A tyrosine on a loop between helices is the landmark of this site on the regulatory protein RecX from Sphingomonadales. Around it lie a second loop tyrosine, several leucines, and many lysines and arginines.

The target, possibly one domain of the protein: MKVKALKNSGKALDQNSLQELALRYVSKYATTRYKLTAYLQRKLREREWNGDTPPDIQPMVERFVELGYIDDALFAKNRAASLANRGYGKQRVSQALYQAGIDEDDGRDALALSDENQWEAARIFARKKSIGPFAREQHDREKQQKQLQAFLRAGHSYDIAAKFVFASPGDEVTDTH

The starting design, a 63-residue minibinder: DEPPAGEKPDPIEKVQTYSTALKVKLHELEASGNYTPENVMKAVQEVMADYKAAAKKIAEEEQ

All structures and changes in binding described here are computed, and none is measured. The binder meets the target through its N-terminal loop and first helix. Each variant makes one substitution in the incumbent, the best design so far, and is judged against it.

Taken alone, the K23->R variant is predicted to bind about as tightly as the incumbent. On the binder's first helix, lysine rests against target Y69, and arginine keeps that contact while adding G68. Meanwhile the binder's loop loses its contact with target R42 and its salt bridges to K35 and R86. K23 stays.

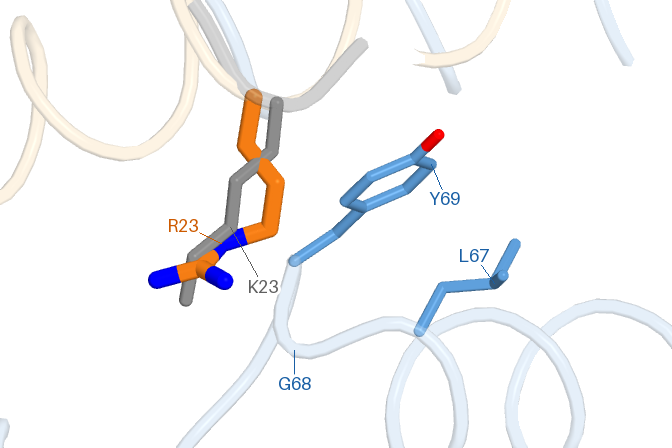
K23->R beside target L67, G68 and Y69, with the old side chain gray, the new one orange and target residues blue. Throughout, dashed lines are the polar contacts of just the one model drawn; a bond that most other predictions lack is treated as absent in the text.

E13->L is a predicted gain for binding. This first-helix glutamate forms a salt bridge with target R79, whereas leucine settles against A30, F75 and N78. The patch is partly nonpolar, so covering it with hydrocarbon is probably worth more than the charge pair. L13 is carried forward.

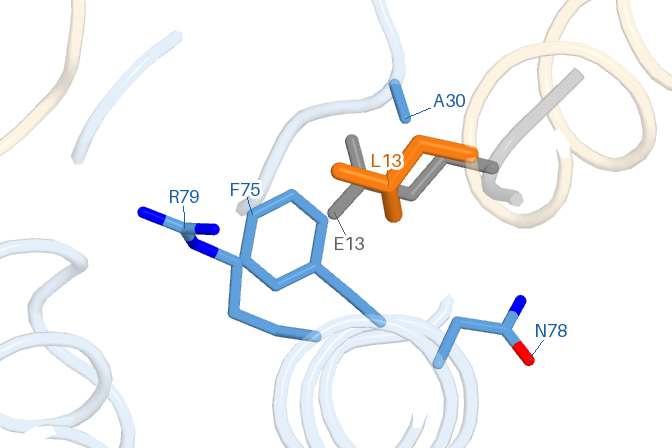
E13->L with target A30, F75, N78 and R79.

For the binder in complex with the target, T17->A is modelled as an affinity-enhancing change. One turn along the helix, threonine touches target K28 and Y29 and hydrogen-bonds to the backbone of A30. Alanine keeps only Y29, but binder Q16 now reaches target A30, and binder P9 gains a backbone hydrogen bond to target R86. A smaller side chain may let the helix seat better. A17 joins the incumbent.

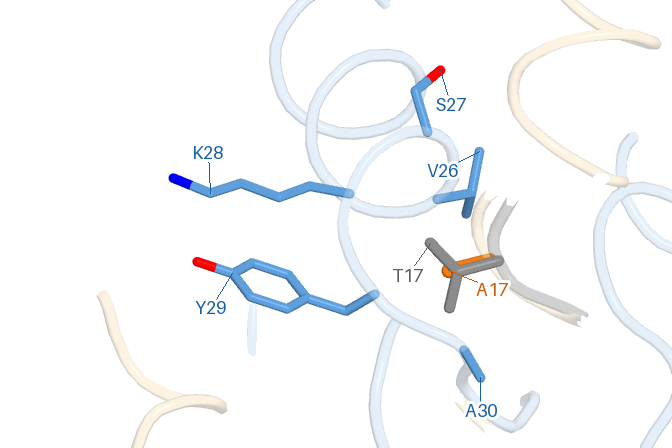
T17->A with target V26, S27, K28, Y29 and A30.

On its own, the I12->L variant is expected to bind about as well as the incumbent. Near the start of the helix, isoleucine meets target N78, A81 and S82, and its isomer keeps the first two. Binder D10 gains a salt bridge to target R79, while binder L13 loses touch with N78. These shifts seem to balance, and I12 stays.

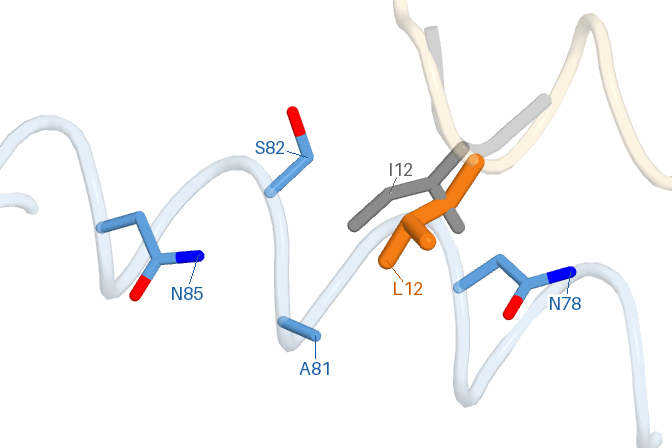
I12->L with target N78, A81, S82 and N85.

Y18->S is a computed gain for binding. Neither tyrosine nor serine makes a lasting contact with the target from this first-helix position, so the contacts do not explain the result. S18 is carried forward.

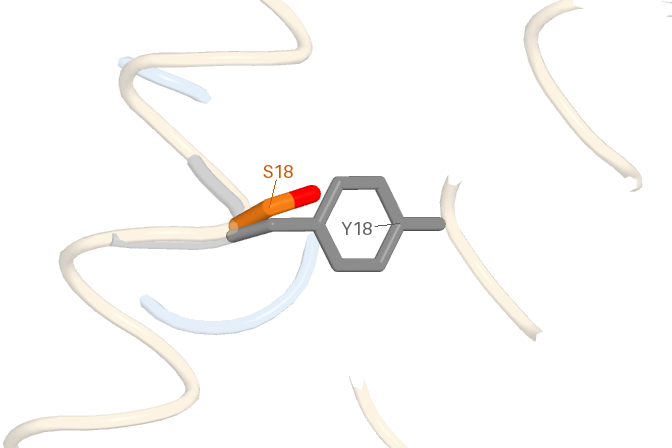
Y18->S, with no target residue near enough to be drawn.

In the complex, K14->L is predicted to be affinity-neutral. The first-helix lysine only grazes target K28, and leucine finds no consistent partner. Apparently there is little here to lose, and K14 stays.

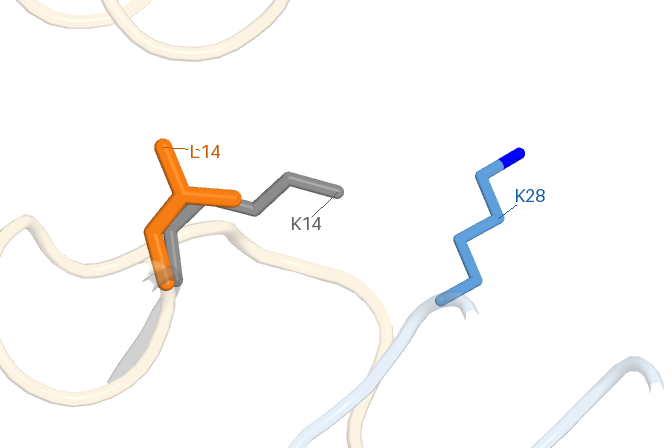
K14->L with target K28.

Taken alone, the E62->L variant is predicted to bind less tightly than the incumbent. This glutamate, near the end of the second helix, has no regular target partner. Leucine reaches target N85, and binder E61 gains a salt bridge to target R86. The added contacts leave the loss unexplained, a reminder that touching more of the target need not help. E62 stays.

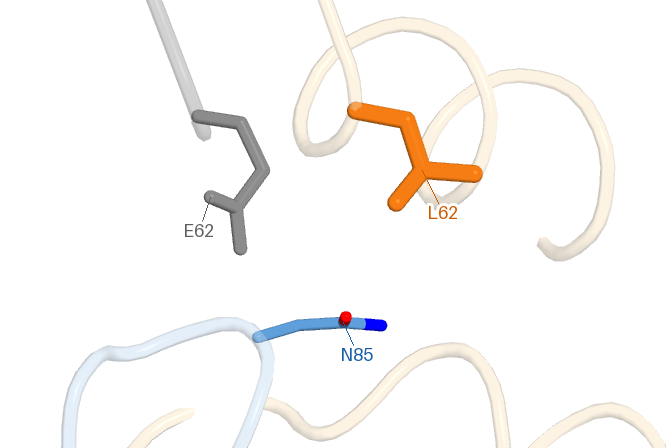
E62->L with target N85, the old binder superimposed on the new pose.

D1->P is a modelled gain for binding. At the tip of the binder's loop, aspartate has a salt bridge to target R42 and a backbone hydrogen bond to Y29. Proline keeps the hydrogen bond and lies against target R24, Y25, K28 and Y29. Binder E2 takes over the bridge to R42, and binder P4 also meets Y29. The nonpolar proline ring plausibly suits the tyrosines, while its neighbour preserves the charge pairing. P1 joins the incumbent.

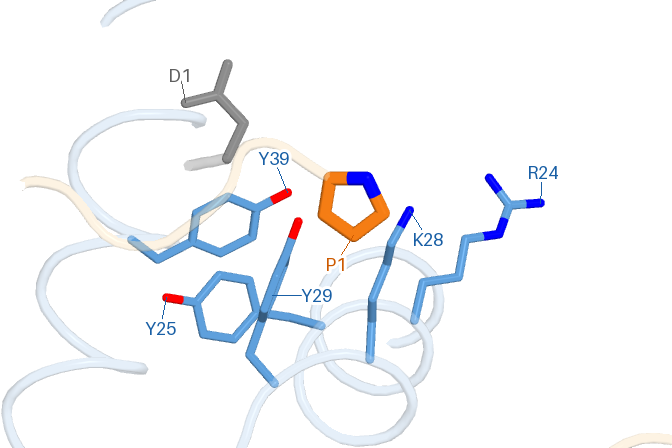
D1->P with target R24, Y25, K28, Y29 and Y39, the old binder superimposed on the new pose.

For the bound minibinder, V24->I is computed to be affinity-neutral. Both branched side chains reach from the first helix to target L23 and Y69, so the extra carbon finds no new partner. Elsewhere, binder Q16 adds target F75, and target R86 trades a backbone hydrogen bond with binder K8 for a salt bridge with binder E62. V24 stays.

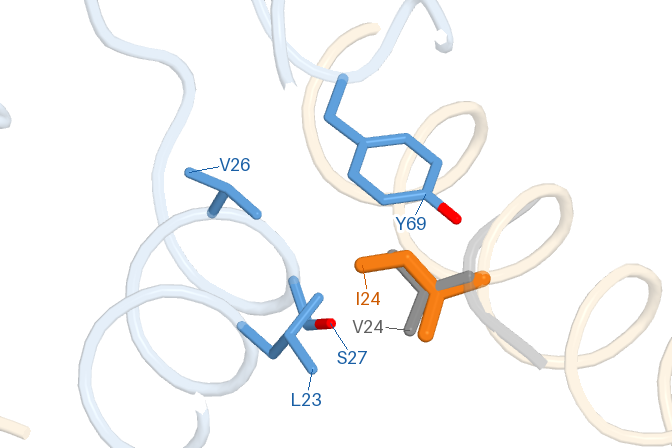
V24->I with target L23, V26, S27 and Y69.

By itself, the Q16->V variant is predicted to bind far less tightly than the incumbent. Glutamine extends from the first helix across target A30 and L74 and hydrogen-bonds to N78. The valine variant cannot be placed reliably on the target, so its contacts are unknown. Losing both the reach and the amide is a plausible cause. Q16 stays.

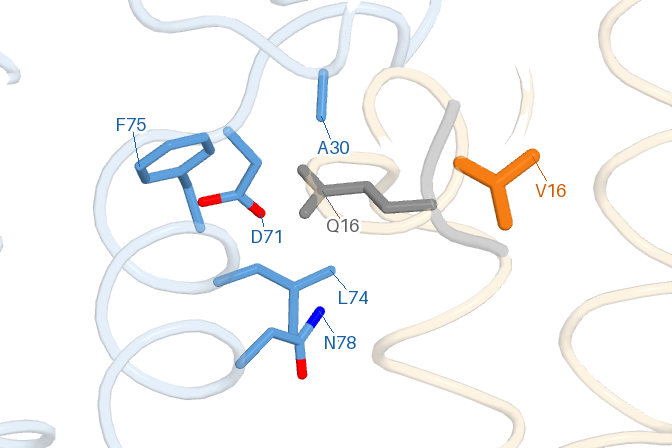
Q16->V with target A30, D71, L74, F75 and N78.

L13->W is a large predicted loss for binding. In the incumbent, leucine fits among target A30, F75, N78 and R79, and tryptophan keeps all but N78. Binder E7 gains a salt bridge to target R86, but binder P1 loses target K28 and its hydrogen bond to Y29, and binder E2 parts from target R42. The bulky indole may shift the binder enough to disturb its loop. L13 stays.

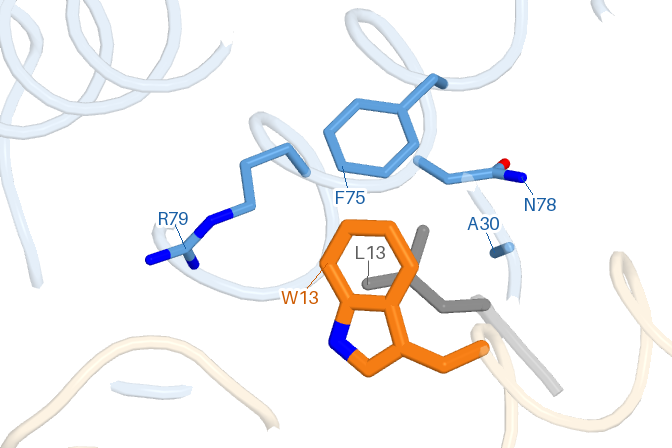
L13->W with target A30, F75, N78 and R79.

Within the complex, E7->Q is modelled as an affinity-neutral change. The loop glutamate's salt bridge to target K35 becomes a hydrogen bond, and glutamine also touches F75. Target R86 again exchanges binder K8 for E62. A neutral polar partner seems sufficient for K35, but E7 stays.

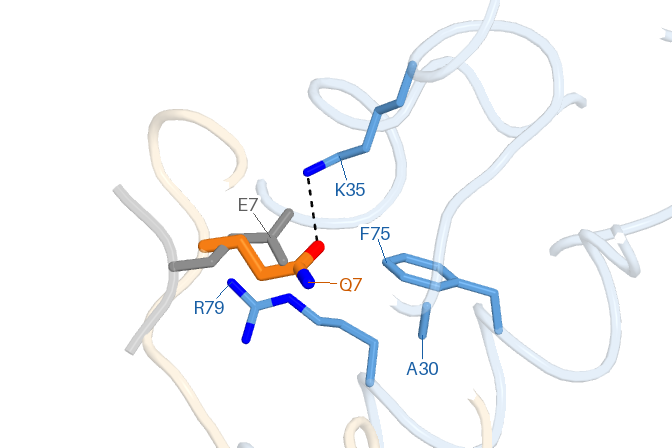
E7->Q with target A30, K35, F75 and R79.

Taken alone, the P9->Q variant is expected to bind less tightly than the incumbent. This loop proline makes a backbone hydrogen bond to target R86, whereas glutamine holds no lasting contact. Nearby residues pick up contacts, but binder P1 loses target Y25, K28 and its hydrogen bond to Y29. Proline restricts the backbone and may thereby position the whole loop. P9 stays.

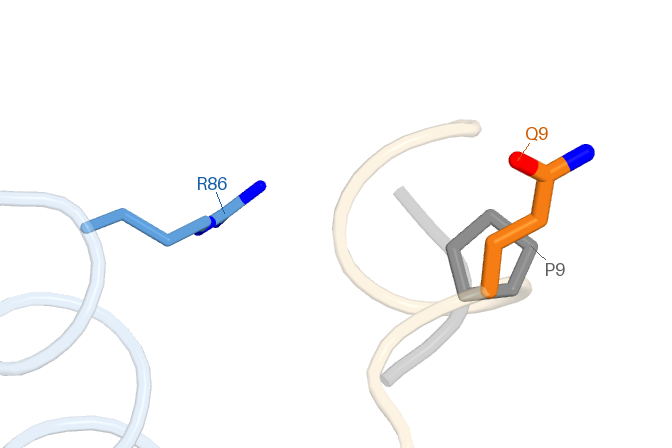
P9->Q with target R86.

P9->D is a computed loss for binding. Despite its complementary charge, aspartate only brushes target R86, and the backbone hydrogen bond disappears. Binder D10 gains a salt bridge to target R79, yet binder P1 suffers the same losses as with glutamine. Two replacements with the same consequences suggest that proline's rigidity matters, and it is retained.

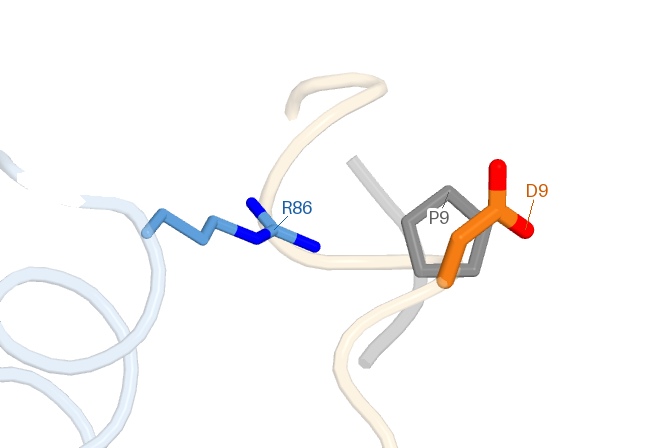
P9->D with target R86.

For the binder on its target, H27->F is predicted to be affinity-neutral. Far along the first helix, histidine leans on target L67 and Y69 and hydrogen-bonds to the latter. Phenylalanine keeps only L67, so the hydrogen bond appears dispensable when another flat ring fills the position. H27 stays.

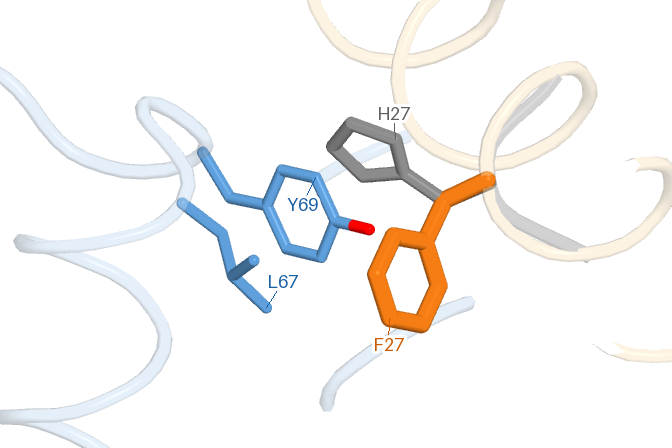
H27->F with target L67 and Y69.

On its own, the H27->L variant is modelled as binding less tightly than the incumbent. Leucine touches target Y69 but gives up both the hydrogen bond and L67. Since phenylalanine manages without that bond, the missing ring or its contact with L67 is the likelier cause. H27 is retained.

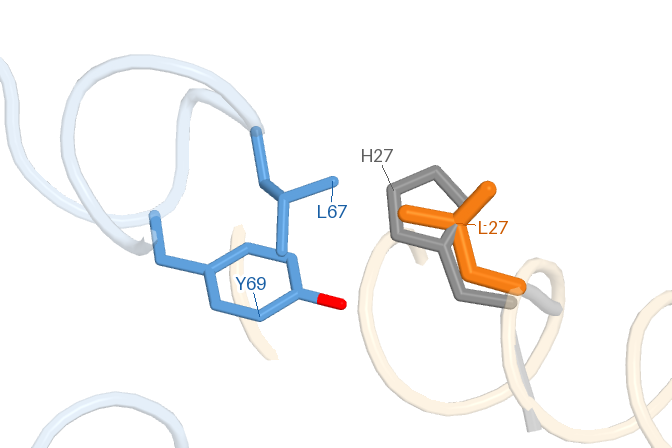
H27->L with target L67 and Y69.

A17->E is a large computed loss for binding. Alanine meets only target Y29, while glutamate adds K28, A30 and a hydrogen bond to the A30 backbone. However, binder P1 no longer rests on target Y25 and Y29, and binder K8 loses its backbone hydrogen bond to target R86. With threonine also ranking below alanine, space here looks tight. A17 stays.

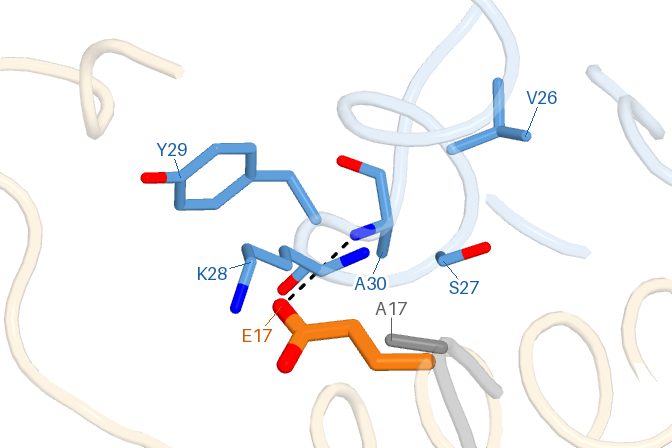
A17->E with target V26, S27, K28, Y29 and A30.

In the complex, T20->F is predicted to be an affinity-reducing change. Midway along the first helix, threonine sits against target V26 and Y69. Phenylalanine leaves V26 and spreads over Y69, I70, D71 and L74. Despite some gains elsewhere, binder V24 loses target L23 and binder H27 loses target L67, as though the ring props that end of the helix away. T20 stays.

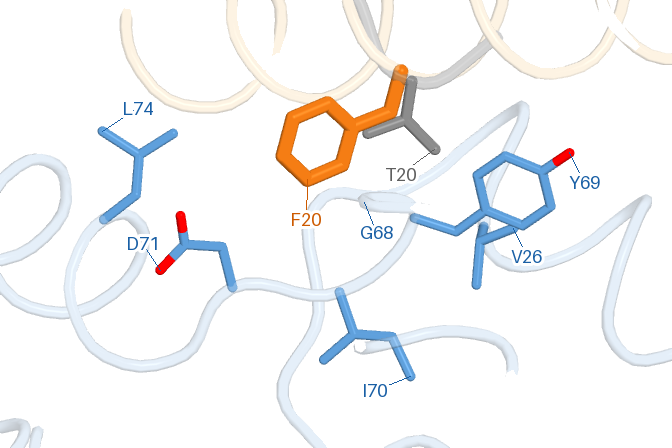
T20->F with target V26, G68, Y69, I70, D71 and L74.

The best design overall carries D1->P, E13->L, T17->A and Y18->S. It ranks far above the start in predicted binding, and its interface is modelled with confidence.

Its sequence: PEPPAGEKPDPILKVQASSTALKVKLHELEASGNYTPENVMKAVQEVMADYKAAAKKIAEEEQ

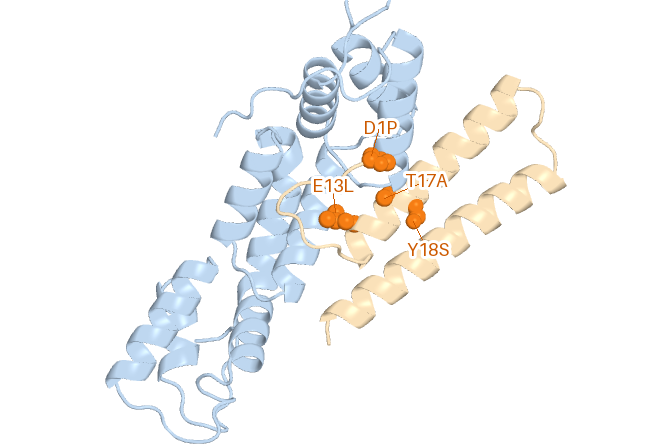
The final complex, with the target pale blue, the binder pale orange and side chains that differ from the start as orange spheres.

The predictions favor a binder that brings both a loop and a helix against target Y29. In the loop, they favor proline at position 1 against target Y25 and Y29, supported by P3 and P4, and proline at 9, whose backbone bonds to target R86. Binder E2, E7 and D10 pair with target R42, K35 and R86, although glutamine serves as well at 7.

Along the helix, they favor a medium-sized nonpolar residue at 13 for the patch around target F75, glutamine at 16 for target N78, and alanine at 17 beside Y29. Around target Y69, they favor a compact residue at 20, valine or isoleucine at 24, and an aromatic ring at 27. Serine is preferred to tyrosine at 18, for no visible reason. The changes to avoid most are tryptophan at 13, valine at 16 and glutamate at 17, followed by phenylalanine at 20, leucine at 27 or 62, and loss of the proline at 9.